# Reading a nanobody interface, one variant at a time

The target is a gamma-glutamylcyclotransferase AIG2-like domain-containing protein, and the binder is a nanobody. Every structure and outcome here is computed, and nothing has been measured.

Target: MSSSGARHELLFSYGTLQLERVQLESFGRLLEGEEDAMPGFRRTMVEITDPEVLRKSGERFHPIVAPSGDPADEVAGKVFQVTAAELAAADLYEVADYKRVAVRLKSGKQAWVYIRA

Starting nanobody: QVQLQESGGGSVQAGGSLKLSCAASGRGFSLYTVGWFRQAPGQDREFVATIASNGYIRYADSVKGRFTISRDNAKNTGYLQMNSLKPEDTAVYYCAAERLHFERDYLGLYYWGQGTQVTVSS

Predicted complex (target, then binder):
Amino acid sequence: MSSSGARHELLFSYGTLQLERVQLESFGRLLEGEEDAMPGFRRTMVEITDPEVLRKSGERFHPIVAPSGDPADEVAGKVFQVTAAELAAADLYEVADYKRVAVRLKSGKQAWVYIRA
Amino acid sequence: QVQLQESGGGSVQAGGSLKLSCAASGRGFSLYTVGWFRQAPGQDREFVATIASNGYIRYADSVKGRFTISRDNAKNTGYLQMNSLKPEDTAVYYCAAERLHFERDYLGLYYWGQGTQVTVSS
């Protein structure tokens, strides 16, 4: 464990959590992170059905991250150190659209990740 | 989805104060980042301030020290206290709300109010 004296959870992100604004507005701080990847997942295109998003984006399809069935596939991102309390609070942001699951990253680290439910 | 209605706009002399309110209807207001933007005639809409659900606040440099953003989640209402107003603060002020997600490829899906006029005379 590289963190001294503190208990941390690992949270992998392949999307907007990598942005400083999202970290500050969601966690109240910038997160400590390293580049990593999530094997067995692929970005795929999914048809946009929300009329508001269609109108604003002008796109009929958007990428999502989903299991691919091919262990050679991977999705790049960053793995962050968070506390258990921070992780519980993060679940409140994602509850309707995402579920949190465990994954083994390319680095060998075990981490949590939010995947569309 | 959320619907937003601003109030509290009006005319005031330079140096005066106004307090804007943004009443929200719909579910989940407490999870949204609430913000204020403004647009003067012939100009692009400009960021003024935001307050996230966790209380994190951002201000445009042009309003720091003069404007205070706040929110009352029990009343589903955001506020913008505007002090030491200047003629260049004259604009239509819009309330906006966005719910941030961790695993999107993009940001910027704001819901917008209809706007309220603020006029500051010299």

Positions run sequentially along each chain, without antibody numbering. The starting design leans on CDR3: F102 nestles among target L17, V22, F27 and Y93, E103 hydrogen-bonds to target S13, and E98 and D105 form salt bridges with target R21 and R43. CDR1 and CDR2 gather around target E25.

Substitutions are always in the nanobody, and each variant is compared with the parent sequence, the best design so far.

## Variant 1

Problem: What comes of A to F at position 52 (CDR2) with R to Y at position 99 (CDR3)?

Solution: The variant scores far below the parent sequence. A52 rests against target E25 and R99 hydrogen-bonds to the backbone of target Y93, but the variant has no reliable pose. A ring may crowd the alanine's space, though neither substitution is tested alone.

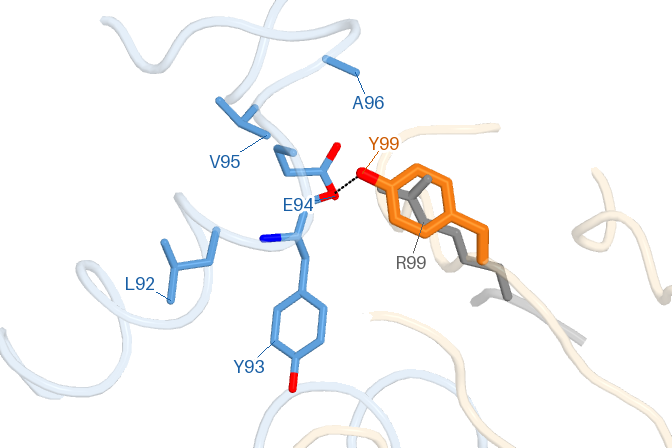
R to Y at position 99 near target Y93 and E94, with the old side chain gray, the new one orange and the target blue. These views use one predicted model apiece and draw its polar contacts as dashes; a bond that most other predictions lack is treated as absent in the text.

## Variant 2

Problem: How does H to L at position 101 (CDR3) fare?

Solution: It scores below the parent sequence. Histidine hydrogen-bonds to target E94 and, through its backbone, to target T16. Leucine only grazes both, and neighboring F102 loses a backbone bond to T16, suggesting that histidine helps seat the loop.

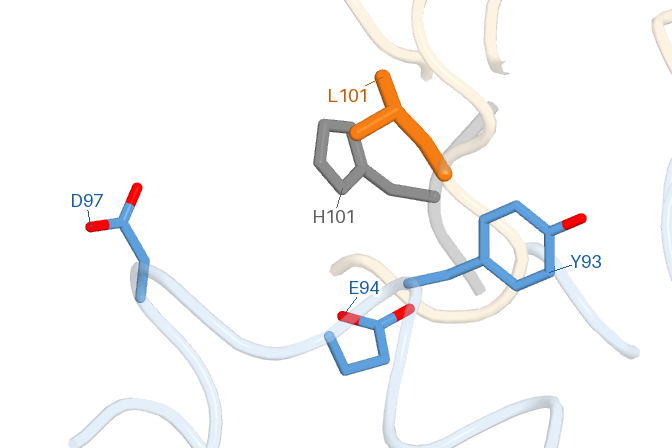
H to L at position 101, with target Y93, E94 and D97.

## Variant 3

Problem: What follows from Y to H at position 56 (CDR2) plus L to W at position 107 (CDR3)?

Solution: The pair scores far lower. Y56 lies against target L24 and E25, and L107 against target T16, L19 and V22. Afterward, no convincing pose emerges. Tryptophan may be too bulky or histidine too polar, but their effects cannot be separated.

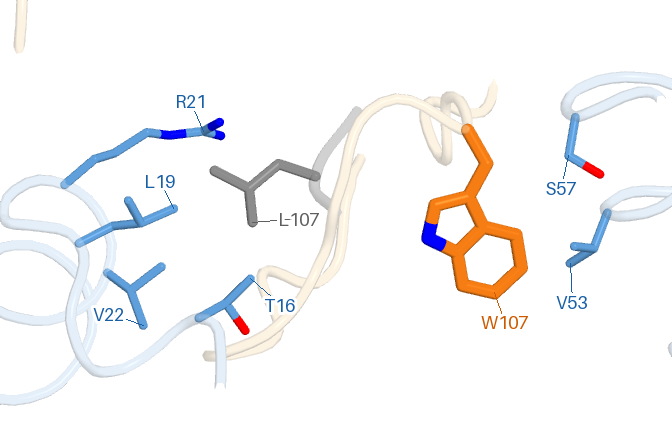
L to W at position 107, overlaid on the earlier pose, with target T16, L19 and V22.

## Variant 4

Problem: What does N to S at position 54 (CDR2) do?

Solution: It scores about level with the parent sequence, which is retained. Serine gives up asparagine's packing against target E25 but preserves the hydrogen bonds to the backbone of target L24 and E25. A small polar group seems sufficient.

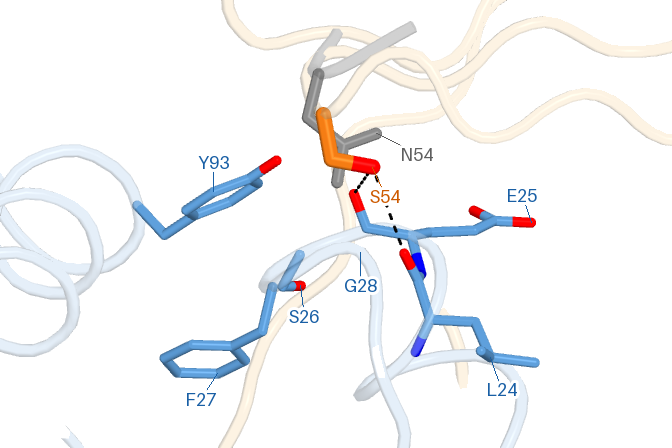
N to S at position 54, with target L24 and E25.

## Variant 5

Problem: Where does G to D at position 108 (CDR3) land?

Solution: Above the parent sequence, which it replaces. Glycine has no steady contact, whereas aspartate forms a salt bridge with target R21. That charge pairing, with new packing of L100 against target S26 and Y93, plausibly outweighs the hydrogen bonds lost elsewhere.

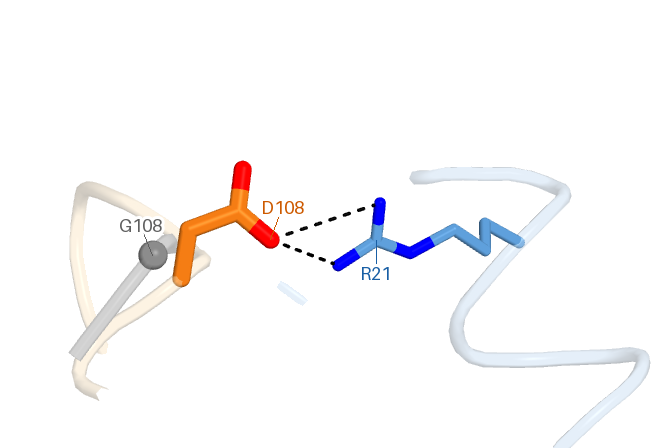
G to D at position 108, with target R21.

## Variant 6

Problem: With D108 carried forward, how does N to L at position 54 fare?

Solution: It scores far below the parent sequence. Leucine's side chain cannot hydrogen-bond to the backbone of target L24 and E25, and it settles against target A89 and Y93 in an altered pose. The greasy contact apparently cannot replace the polar anchor.

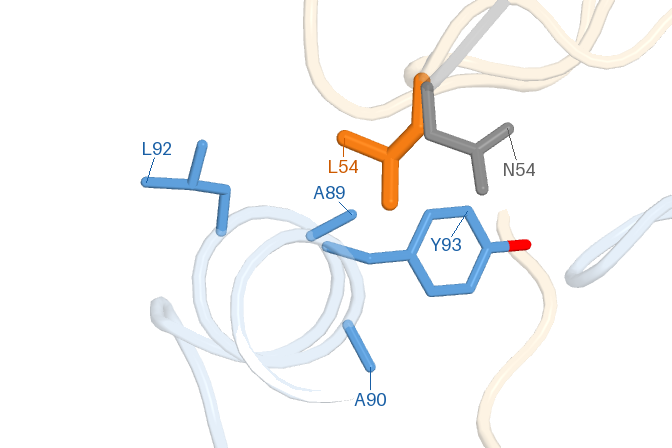
N to L at position 54, the old binder overlaid on the new pose, with target A89 and Y93.

## Variant 7

Problem: What happens with Y to G at position 106 (CDR3)?

Solution: The variant scores lower. Tyrosine packs against target S57, while glycine merely brushes target T16. H101 and R104 also lose bonds to T16, so glycine's flexibility may loosen the loop.

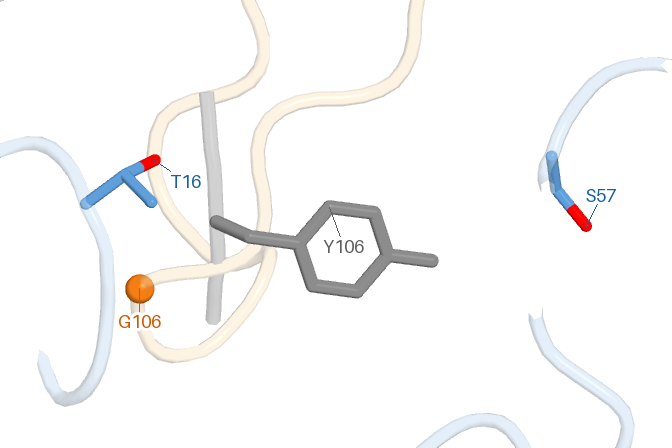
Y to G at position 106, with target T16 and S57.

## Variant 8

Problem: How does H to L at position 101 fare now that D108 is present?

Solution: It scores far below the parent sequence. Leucine keeps the backbone bond to target T16 and meets target Y98, but lacks histidine's side-chain bond and packing with T16. L100 and F102 also lose packing against target Y93, again suggesting that histidine supports its neighbors.

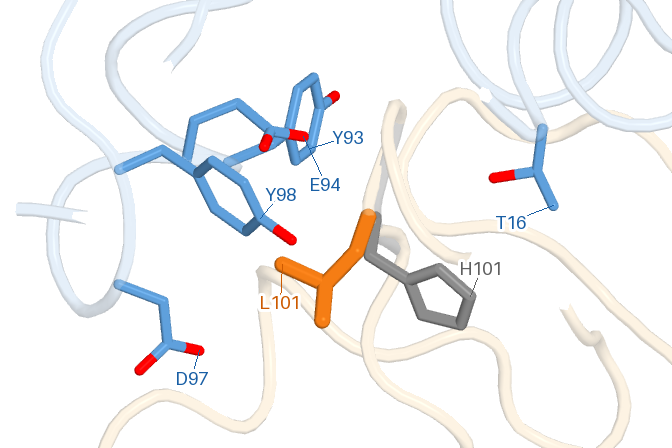
H to L at position 101, with target T16, Y93 and Y98.

## Variant 9

Problem: What about N to R at position 54?

Solution: This scores beneath the parent sequence. Asparagine's bonds to the backbone of target L24 and E25 disappear, and arginine only skims the surface, forming no salt bridge with E25. It is probably too long for a site that accepts asparagine and serine.

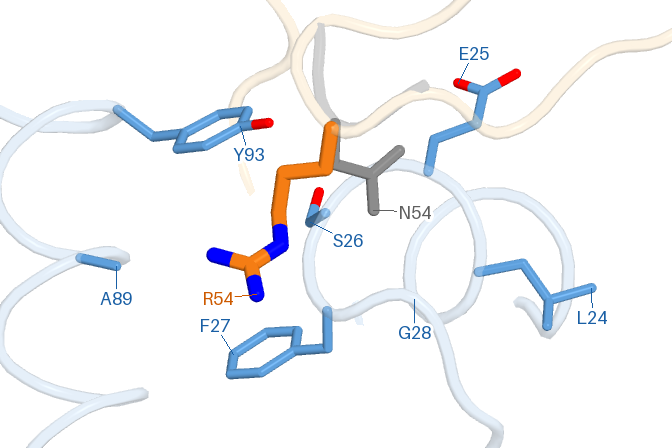
N to R at position 54, with target L24, E25 and Y93.

## Variant 10

Problem: What is the effect of D to H at position 108?

Solution: The variant falls below the parent sequence. The salt bridge with target R21 becomes a hydrogen bond, and L100 loses packing against target S26 and Y93. Negative charge itself appears to matter here.

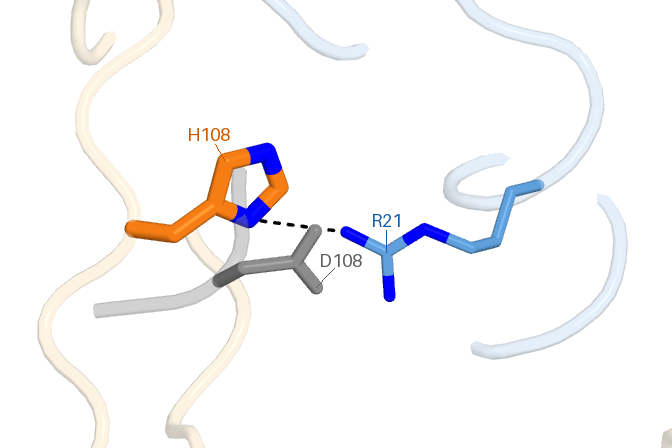
D to H at position 108, with target R21.

## Variant 11

Problem: How do F to Y at position 102 and E to F at position 103, both in CDR3, fare together?

Solution: They score far lower. F102 fills a largely hydrophobic pocket, and E103 hydrogen-bonds to target S13 and the backbone of Y14 and G15. The variant cannot be placed with confidence. Burying a hydroxyl or removing the carboxylate could each be responsible.

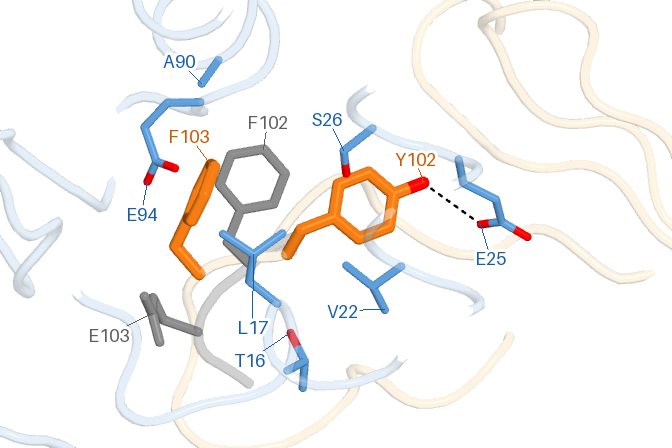
F to Y at position 102 and E to F at position 103, with target T16, L17, V22 and E94.

## Variant 12

Problem: What does Y to D at position 56 bring?

Solution: A score far below the parent sequence. Tyrosine covers target L24 and E25, while the aspartate variant has no dependable pose. Losing the ring and placing an acid near E25 are both likely costs.

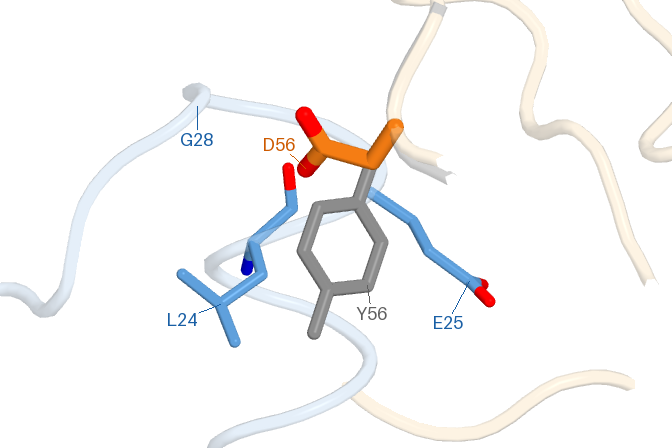
Y to D at position 56, overlaid on the earlier pose, with target L24 and E25.

## Variant 13

Problem: How does R to D at position 58 (CDR2) compare?

Solution: It scores below the parent sequence. R58 packs against target R21 despite their like charges, whereas aspartate makes no lasting contact. An opposite charge seems of little use if the side chain is too short to reach.

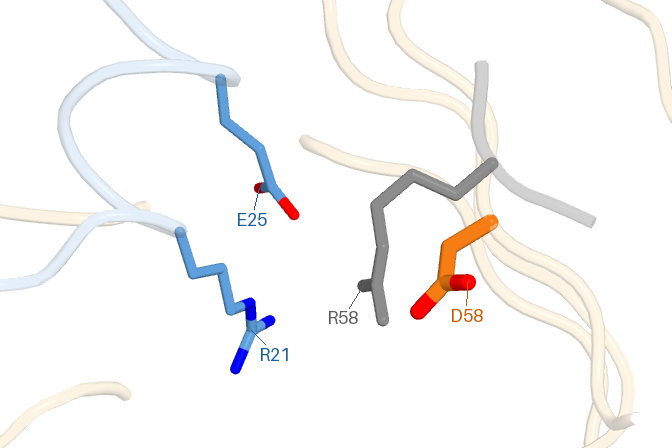
R to D at position 58, with target R21 and E25.

## Variant 14

Problem: What results from R to Y at position 104 with L to I at position 109, both in CDR3?

Solution: The pair scores above the parent sequence, and both are carried forward. Tyrosine gives up arginine's salt bridge with target D97 but keeps the backbone bonds to target T16. Isoleucine retains leucine's contact with target K56 and adds V53. Better packing may explain the gain, but neither substitution can take sole credit.

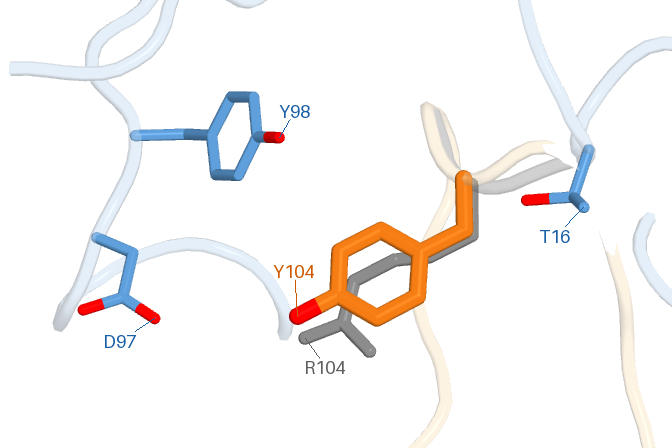
R to Y at position 104, with target T16, D97 and Y98.

## Variant 15

Problem: How does L to I at position 100 (CDR3) fare?

Solution: It scores higher and becomes the parent sequence. Isoleucine keeps leucine's packing against target E25, S26 and Y93 while losing V22. The contacts do not explain the gain; branching nearer the backbone might steady the loop.

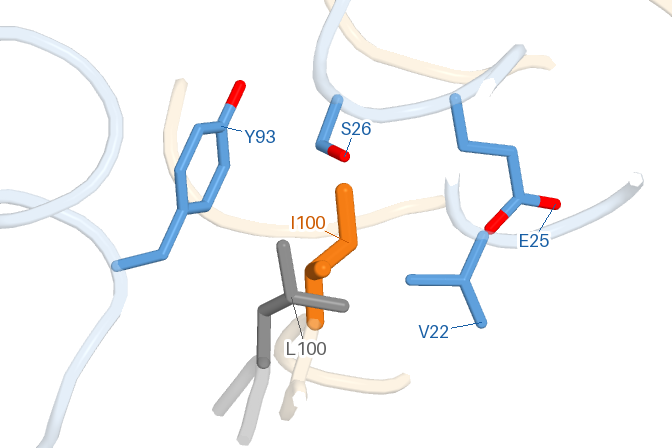
L to I at position 100, with target V22, E25, S26 and Y93.

## Variant 16

Problem: What comes of Y to L at position 104 with Y to F at position 110, both in CDR3?

Solution: The variant scores far below the parent sequence. Leucine loses tyrosine's packing against target Y98 and some backbone bonding to target T16. Position 110 trades a faint touch on target R21 for one on K56. The lost ring at 104 is a plausible cause, though it is not isolated.

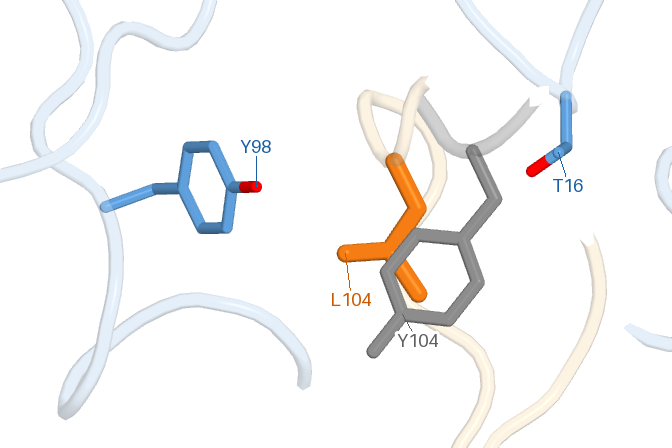
Y to L at position 104, with target T16 and Y98.

## What this target wants

The best design is variant 15, which carries I100, Y104, D108 and I109. It scores far above the start, with a confidently predicted interface.

Final nanobody: QVQLQESGGGSVQAGGSLKLSCAASGRGFSLYTVGWFRQAPGQDREFVATIASNGYIRYADSVKGRFTISRDNAKNTGYLQMNSLKPEDTAVYYCAAERIHFEYDYLDIYYWGQGTQVTVSS

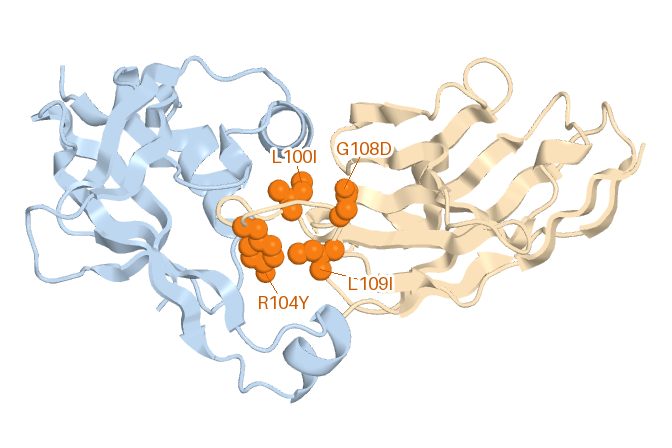
The final complex, with the target pale blue, the nanobody pale orange and side chains that differ from the start as orange spheres.

The predictions favor a CDR3 whose backbone bonds to target T16 and L17, with F102 in the hydrophobic pocket, E103 at target S13 and L107 against target L19 and V22. Around this core they favor isoleucine at 100, histidine at 101, tyrosine at 106 and acids facing the target's arginines: E98 and D108 at R21, and D105 at R43. Y104 and I109 are supported as a pair.

In CDR2, they favor a small polar residue at 54 and tyrosine at 56, both against target L24 and E25, with arginine retained at 58.

They disfavor leucine or arginine at 54, aspartate at 56 or 58, leucine at 101, glycine at 106 and histidine at 108. Larger side chains at 52, 102, 103 and 107 also look risky, although each is tested only alongside another substitution.